The target is a kinesin light chain from Rotaria sp. Silwood2, possibly a single domain of it: MHPNLGDTFNNIGEIYLSNGHSYEARINLEKALEIRLKSLPTDHPTLSASYSNLGCAYDRMGNSGKAIEYHKKSLDISLKSMPKNHPDLATTYNNMAECYSELDDLALALFYHKKTLKIRLKSLSNDHPDIINSYSNIGSLYTDEQKYKLALKYLKKAISKSSSATITKNYWIVYVLI

The starting binder is an antibody Fv: VH: QVQLQESGPGLVAPSQSLSITCTVSGFSLAHRSFNWVRQPPGKGLEWLGMILRDGLTRYNSALKSRLSISKDNSKSQVFLKMNSLHTDDTARYYCARLPNENKSYWGQGTTLTVSS VL: DIVLTQSPASLSASVGETVTITCRASGNIDNGLAWYQQKQGKSPQLLVYYASKLADGVPSRFSGSGSGTQYSLKINSLQPDDFGSYYCQHYYGERSTFGGGTKLEIK

The two are predicted to dock like this:
């Protein structure tokens, strides 16, 4: 198979993924991966991108377990080629955290959201929307664990950096539960 | 304890619209996906659609033009709307978390009768 | 959309017997198949996910198998509590589908 076909199928898959057509995305991304595996070393950064895209596609198809498997394959390559605080690692950790949330594994979801937050705090401005989202996600998960004081701590940080009505409403809902 | 509870109008005339609410307790909606399934009397299960945790919706292709699924995370509610009701839409309607691994959660369901 | 053809539509068996229910998919579903038990008047309960893995609390006399387009649920040594309806479901994709169901009745 010609290597340029791998890039073509990947680009088609990314367009389908961004448009919410996850089944068509998966088909094209799997074709891309198949072609790339025949022409690239197993530790090539392009394969990390292919695995990450497949992880996102499977997650949106409702297969969070297989999504995690693909994100782990992507992470294995990225950790060898990137600094520990690289923003792309935060994206992968965030995607894994969301998959673990879907599986009701709150401990691993919190673990990966905290890794995400740690990297984002080092690499983004304090008022960046992604930092606000990380605080809100951690607060929401502590609410699910009924650890309401911890939940308020994180939700308060999200509110102090944003005027989001949704985050403010969630904070006061949890505050009343104390 | 996770609980899903459906509430709806019970009886609706043909050609009108349905709105069913699923109230979720025991975990937040922000990080989970939810499904709607129905079962006509004496018949099998039919998947209607789902809403992903980010709000993306998917629908049964035969019913897509008549269905709308939405949610309100702050109220812990998932909504099913169906337009242009037929008597064939008479069924028990469930909200559910279908398997993503070793668990599923189903409400008790709410019965809709479509009759003149 | 994937179509699931479930057979038999109904089955009579005695306590202690072993039964097998089949589910055929119109295309490859990559083990994205679940099995449910539904007792009359009750919500469905998950038995098997990922074609062959038992859900929490399901007795080991239940087993799922298959790959590609062909899947089975086997129930060894039927118990009185096992009678009811059984459904397969495909769930890896943009849309999900259920099989037509199998009623398992006491002989």
């Amino acid at each position: 198979m010609h290597p340029n076909l791998g890039d073509t199928f990947n680009n088609i898959g990314e367009i389908y993924l961004s448009n919410g057509h996850s089944y068509e995305a998966r088909i094209n991304l799997e074709k891309a991966l198949e072609i790339r595996l025949k022409s690239l070393p197993t530790d090539h950064p392009t394969l990390s991108a292919s695995y990450s895209n497949l992880g996102c596609a499977y997650d949106r198809m409702g297969n969070s377990g297989k999504a995690i498997e693909y994100h782990k394959k992507s992470l294995d390559i990225s950790l060898k080629s990137m600094p520990k605080n690289h923003p792309d690692l935060a994206t992968t950790y965030n995607n894994m955290a969301e998959c673990y949330s879907e599986l009701d594994d709150l401990a691993l979801a919190l673990f990966y959201h905290k890794k995400t937050l740690k990297i984002r705090l080092k690499s983004l401005s304090n008022d960046h929307p992604d930092i606000i989202n990380s605080y809100s996600n951690i607060g929401s998960l502590y609410t699910d664990e009924q650890k309401y004081k911890l939940a308020l701590k994180y939700l308060k940080k999200a509110i102090s950096k944003s005027s989001s009505a949704t985050i403010t409403k969630n904070y006061w809902i949890v505050y009343v539960l104390i | 304890q996770v609980q899903l509870q459906e509430s709806g109008p019970g009886l609706v005339a043909p050609s009108q619209s349905l709105s069913i609410t699923c109230t979720v307790s025991g975990f937040s909606l922000a990080h989970r996906s939810f499904n709607w399934v129905r079962q006509p009397p004496g018949k099998g299960l039919e998947w209607l659609g789902m809403i992903l945790r980010d709000g993306l919706t998917r629908y049964n292709s035969a019913l897509k033009s008549r269905l709308s699924i939405s949610k309100d995370n702050s109220k812990s509610q998932v909504f099913l709307k169906m337009n242009s009701l037929h008597t064939d839409d008479t069924a028990r309607y469930y909200c559910a978390r279908l398997p993503n691994e070793n668990k599923s959660y189903w409400g008790q369901g709410t019965t809709l009768t479509v009759s003149s | 959309d994937i179509v699931l053809t479930q057979s038999p539509a109904s089955l009579s068996a005695s306590v202690g017997e072993t039964v097998t229910i089949t589910c055929r998919a119109s295309g490859n579903i990559d083990n994205g198949l679940a099995w449910y038990q539904q007792k009359q008047g009750k919500s469905p309960q998950l038995l098997v996910y990922y074609a062959s893995k038992l859900a929490d609390g399901v007795p080991s006399r239940f087993s799922g198998s298959g790959s590609g387009t062909q899947y089975s649920l086997k129930i060894n040594s039927l118990q009185p509590d096992d009678f009811g309806s059984y459904y397969c479901q495909h769930y890896y994709g943009e849309r999900s589908t259920f099989g037509g169901g199998t009623k398992l009745e006491i002989k």

The site is a largely helical surface with an acidic patch formed by D59, E98, E102, D104 and D144, bordered by loops around G20 and G62. The antibody's heavy chain (HC) meets the patch with HC R32, HC R53 and HC R97, while its light chain (LC) reaches H21, S22 and N63. Residues without a chain label belong to the target, and numbering is sequential along each chain. All structures and binding changes here come from a computational model, not from measurement.

The first mutant, HC H31S with HC R58Q, appears to impair binding in the prediction. HC H31 lies against S101 and N137 and hydrogen-bonds to S140, whereas the shorter serine only grazes the surface. At HC 58, glutamine gives up the arginine's hydrogen bonds to S22 and the R60 backbone. Light-chain contacts with N63 and H21 go too. Either change could be responsible, and the starting sequence remains the working design.

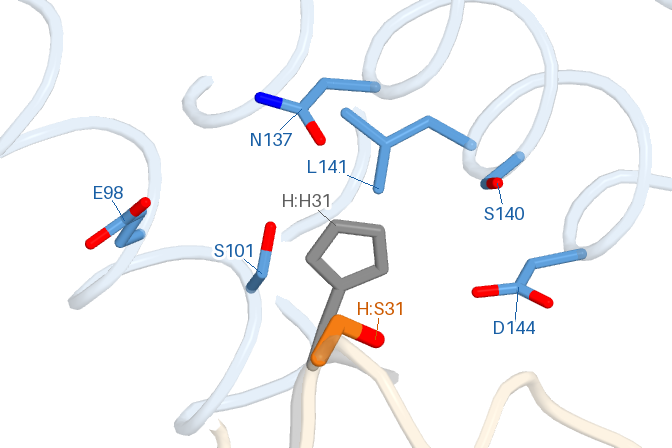
HC H31S near S101, N137 and S140, with the old side chain in gray, the new one in orange and target residues in blue. These views use one predicted model apiece and draw its polar contacts as dashes; the description keeps to bonds found in a majority of the models.

Following LC S96Y, the complex shows essentially unchanged predicted binding. The serine in CDR-L3 has no stable partner, while tyrosine is long enough to hydrogen-bond to the M61 backbone. LC D30 also gains a salt bridge to K66, but HC N100 loses its hold on S64. Gains and losses may cancel, and the change is not kept.

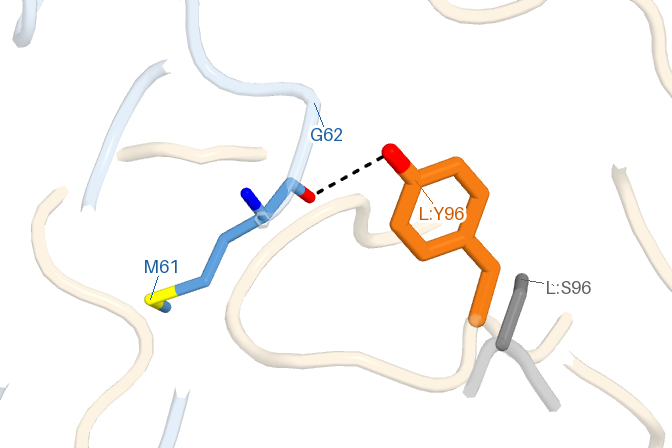
LC S96Y beside M61 and G62.

With HC R53I introduced, predicted affinity falls sharply, and the model can no longer place the antibody reliably. From CDR-H2, the arginine forms salt bridges with D59, E98 and E102. Isoleucine offers these clustered carboxylates neither charge nor hydrogen bonds, so the change probably removes a central anchor.

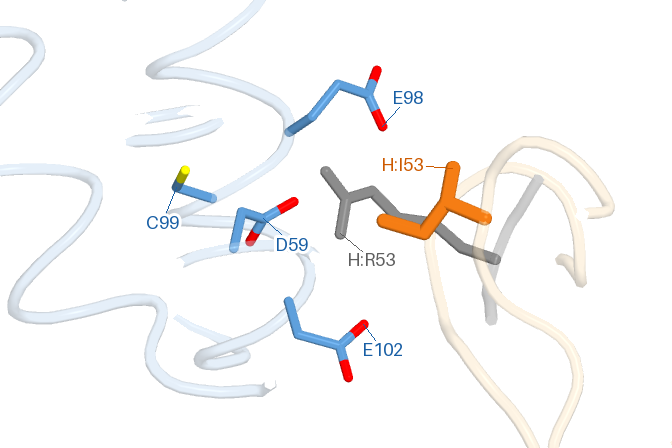
HC R53I with D59, E98 and E102.

For HC R97T with HC N100D, the computed result is much weaker binding, again without a trustworthy docked arrangement. In the working design, HC R97 pairs with E102 and D104, and HC N100 nestles among G62, S64, E102 and L103. Removing a positive charge and adding a negative one beside an acidic patch plausibly explains the loss, though the two effects cannot be separated.

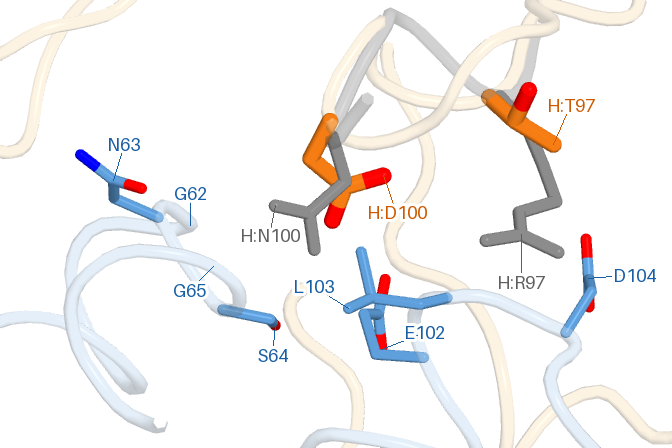
HC R97T and HC N100D, laid onto the earlier design's pose, near G62, S64, E102 and D104.

HC A30S together with LC Y92D appears to weaken modelled binding. Neither residue at HC 30 engages the target consistently. LC Y92 rests against N63 and hydrogen-bonds to it, while the aspartate merely brushes Y23 and M61. LC Y91 picks up M61, but HC R58 loses its bond to the R60 backbone and HC N100 loosens from S64. The missing aromatic ring is the likelier cause, although it is not tested alone.

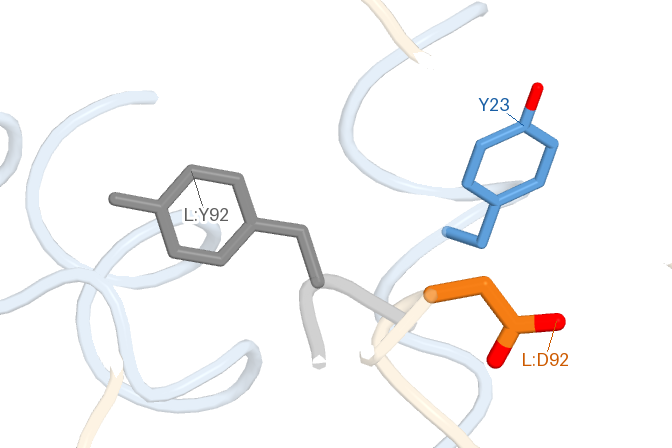
LC Y92D near Y23, with the old binder laid onto the new pose.

Following HC P99L, the complex shows improved predicted binding. The proline in CDR-H3 makes no lasting contact, and leucine only skims G62, E102, L103 and D104. More happens around it: HC F27 settles against D104, HC Y105 hydrogen-bonds to D104, and HC N100 trades S64 for the G62 backbone. Releasing proline's backbone constraint may let the loop sit better. This mutant becomes the working design.

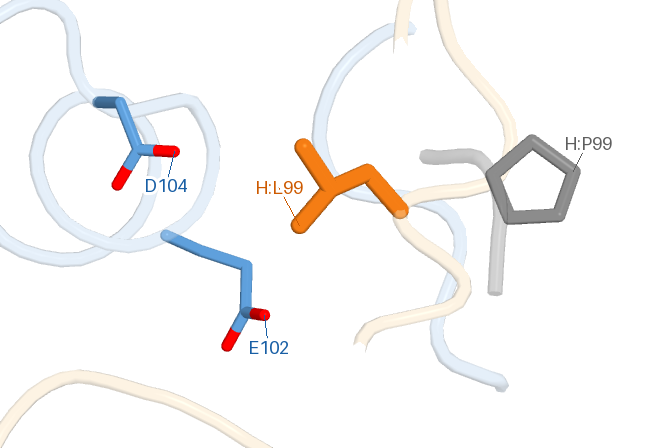
HC P99L beside E102 and D104.

With LC S96Y introduced on this background, predicted affinity rises. Tyrosine again reaches the M61 backbone, which serine does not, and LC Y50 switches its hydrogen bond from N63 to K66. This time HC N100 has already left S64, so the new bond may come without its earlier cost. The same change can evidently fare differently depending on a neighboring loop. It is carried forward.

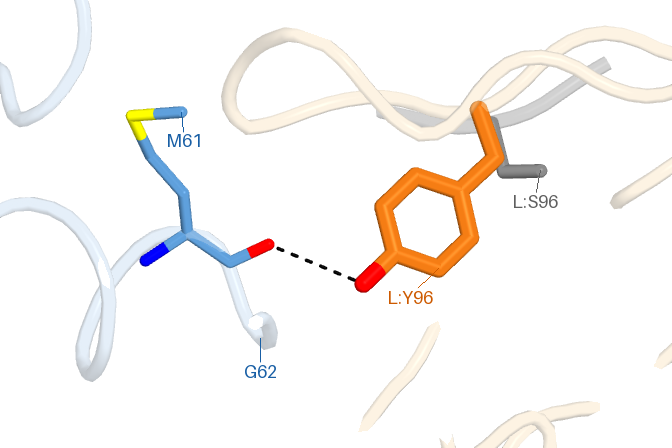
LC S96Y with M61 and G62.

For HC Y105L, computed binding is about the same. The tyrosine's hydrogen bond to D104 disappears, and leucine finds no replacement. That bond therefore seems to be worth little, and is probably not the main benefit of HC P99L. The working design keeps its tyrosine.

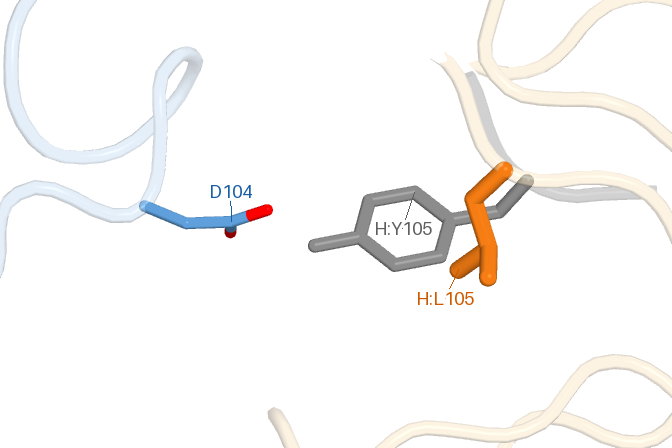
HC Y105L near D104.

HC E101Q appears to impair binding in the model. This CDR-H3 glutamate lies against G65 and L103, and glutamine retains only L103. HC N100 also loses its bond to G62, and a new salt bridge from LC D30 to K66 does not compensate. Since the two side chains are nearly the same size, charge may matter, perhaps through nearby K66, although the glutamate shows no salt bridge to it.

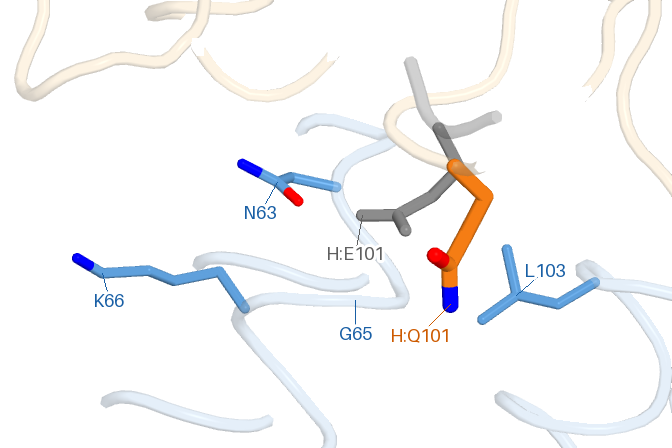
HC E101Q among N63, G65, K66 and L103.

Following HC R58T, the complex shows little change in predicted binding. The arginine hydrogen-bonds to S22 and the backbones of G20 and R60, and threonine loses all of this. However, the arginine also sits close to the positive charge of R60, so repulsion may offset those bonds. This points toward HC H31S as the costly change in the first mutant, though both the substitution and the background differ. HC R58 stays.

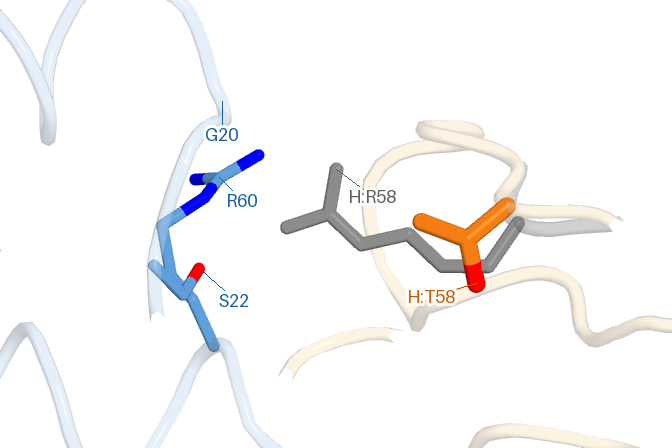
HC R58T with G20, S22 and R60.

With HC E101Y introduced, predicted affinity falls. Like glutamine, tyrosine keeps the L103 contact and loses G65, and here HC R58 also lets go of the G20 backbone. Both a similar-sized amide and a large ring do worse, which suggests that the carboxylate helps hold this loop in position.

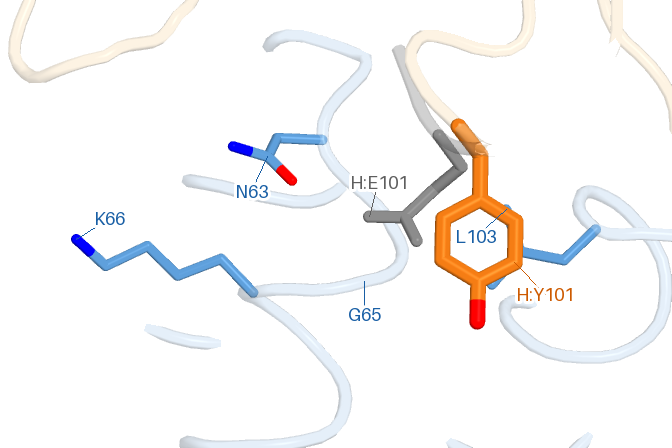
HC E101Y among N63, G65, K66 and L103.

For HC F34V with LC G32S, the computed result is tighter binding. Neither residue at HC 34 has a regular target contact, and the serine at LC 32 adds only a light touch on N63 where glycine has none. The gains are in CDR-H1: HC H31 recovers its bond to S140, and HC R32 leans on S101 and hydrogen-bonds to its backbone. HC R97 meanwhile loses its salt bridge to E102. A smaller residue at HC 34 might reseat CDR-H1, but neither change can be credited alone. Both enter the working design.

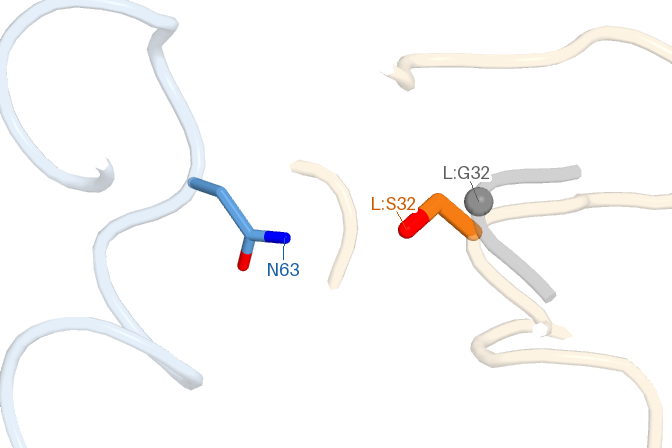
LC G32S beside N63.

HC R32F with HC R97H appears to impair modelled binding severely. Phenylalanine gives up the arginine's salt bridges to D104 and D144 and its grip on S101, leaving only a glancing contact with E102. Histidine keeps the bond to the E102 backbone but not the salt bridge to D104. HC H31 and HC N100 lose their bonds to E98 and G62, and extra packing by HC F27 and HC Y105 is no remedy. Shape alone seems a poor substitute for positive charge here.

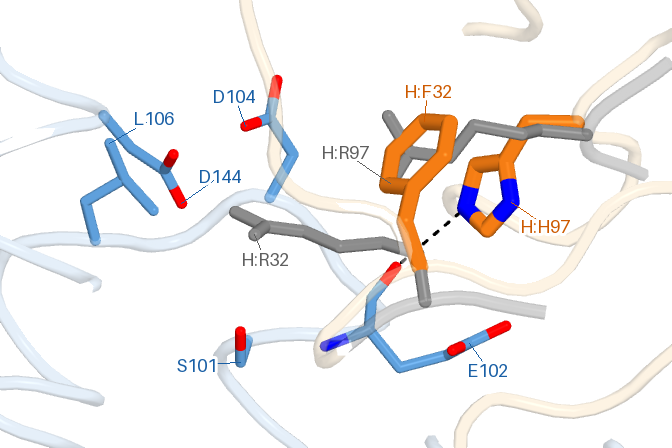
HC R32F and HC R97H with S101, E102, D104 and D144.

Following HC N100S, the complex shows weaker predicted binding. Asparagine hydrogen-bonds to the G62 backbone, whereas the shorter serine bonds to D104. HC R97 regains its salt bridge to E102 and LC S32 bonds to N63, but HC L99 comes away from L103 and HC E101 from G65. The asparagine probably helps seat CDR-H3 as a whole, so it stays.

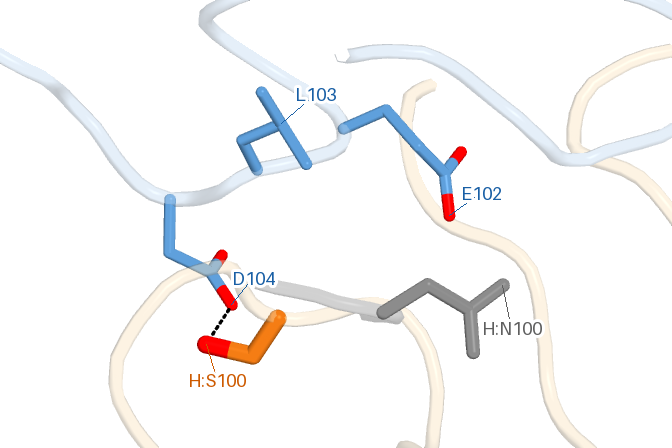
HC N100S near E102, L103 and D104, with the old binder laid onto the new pose.

With LC G93D introduced, predicted affinity holds roughly steady. Glycine makes only faint contact with Y23, R26 and M61. Aspartate sits against Y23, and the backbone of LC Y92 gains a hydrogen bond to R26, but HC H31 loses its bond to S140. The exchange looks even, and the change is not adopted.

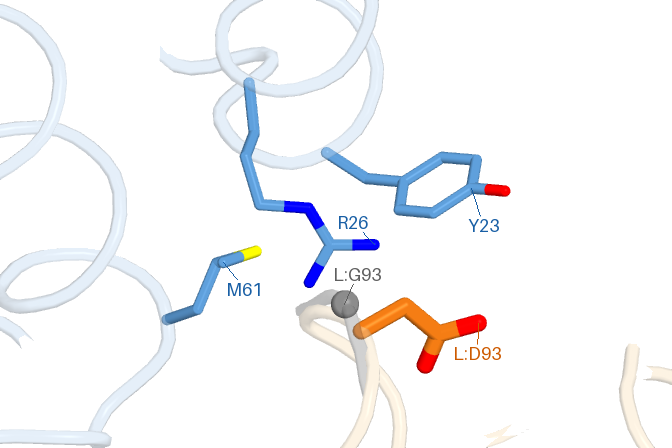
LC G93D with Y23, R26 and M61.

The best design carries HC F34V, HC P99L, LC G32S and LC S96Y, and is predicted to bind far better than the start, with a confidently modelled interface: VH: QVQLQESGPGLVAPSQSLSITCTVSGFSLAHRSVNWVRQPPGKGLEWLGMILRDGLTRYNSALKSRLSISKDNSKSQVFLKMNSLHTDDTARYYCARLLNENKSYWGQGTTLTVSS VL: DIVLTQSPASLSASVGETVTITCRASGNIDNSLAWYQQKQGKSPQLLVYYASKLADGVPSRFSGSGSGTQYSLKINSLQPDDFGSYYCQHYYGERYTFGGGTKLEIK

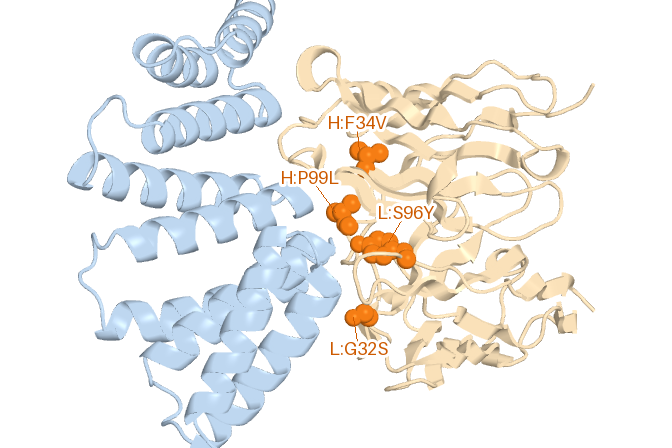
The final complex, with the target in pale blue, the binder in pale orange and side chains that differ from the start as orange spheres.

Above all, the predictions favor positive charge facing the acidic patch: arginine at HC 53 for D59, E98 and E102, at HC 32 for D104 and D144, and at HC 97 for D104 and the E102 backbone. Every large loss removes at least one of these, although only HC R53 is tested alone. Around that core, they favor leucine at HC 99 against L103, asparagine at HC 100 for the G62 backbone, glutamate at HC 101 against G65 and L103, and, with that leucine in place, tyrosine at LC 96 to reach M61. Valine at HC 34 and serine at LC 32 are supported as a pair, and histidine at HC 31 and tyrosine at LC 92 look worth keeping on less direct evidence. HC 58, HC 105 and LC 93 tolerate the substitutions tried. The changes to avoid are neutral replacements for the core arginines and those that gain a peripheral bond while drawing CDR-H3 away from G62, G65 and L103.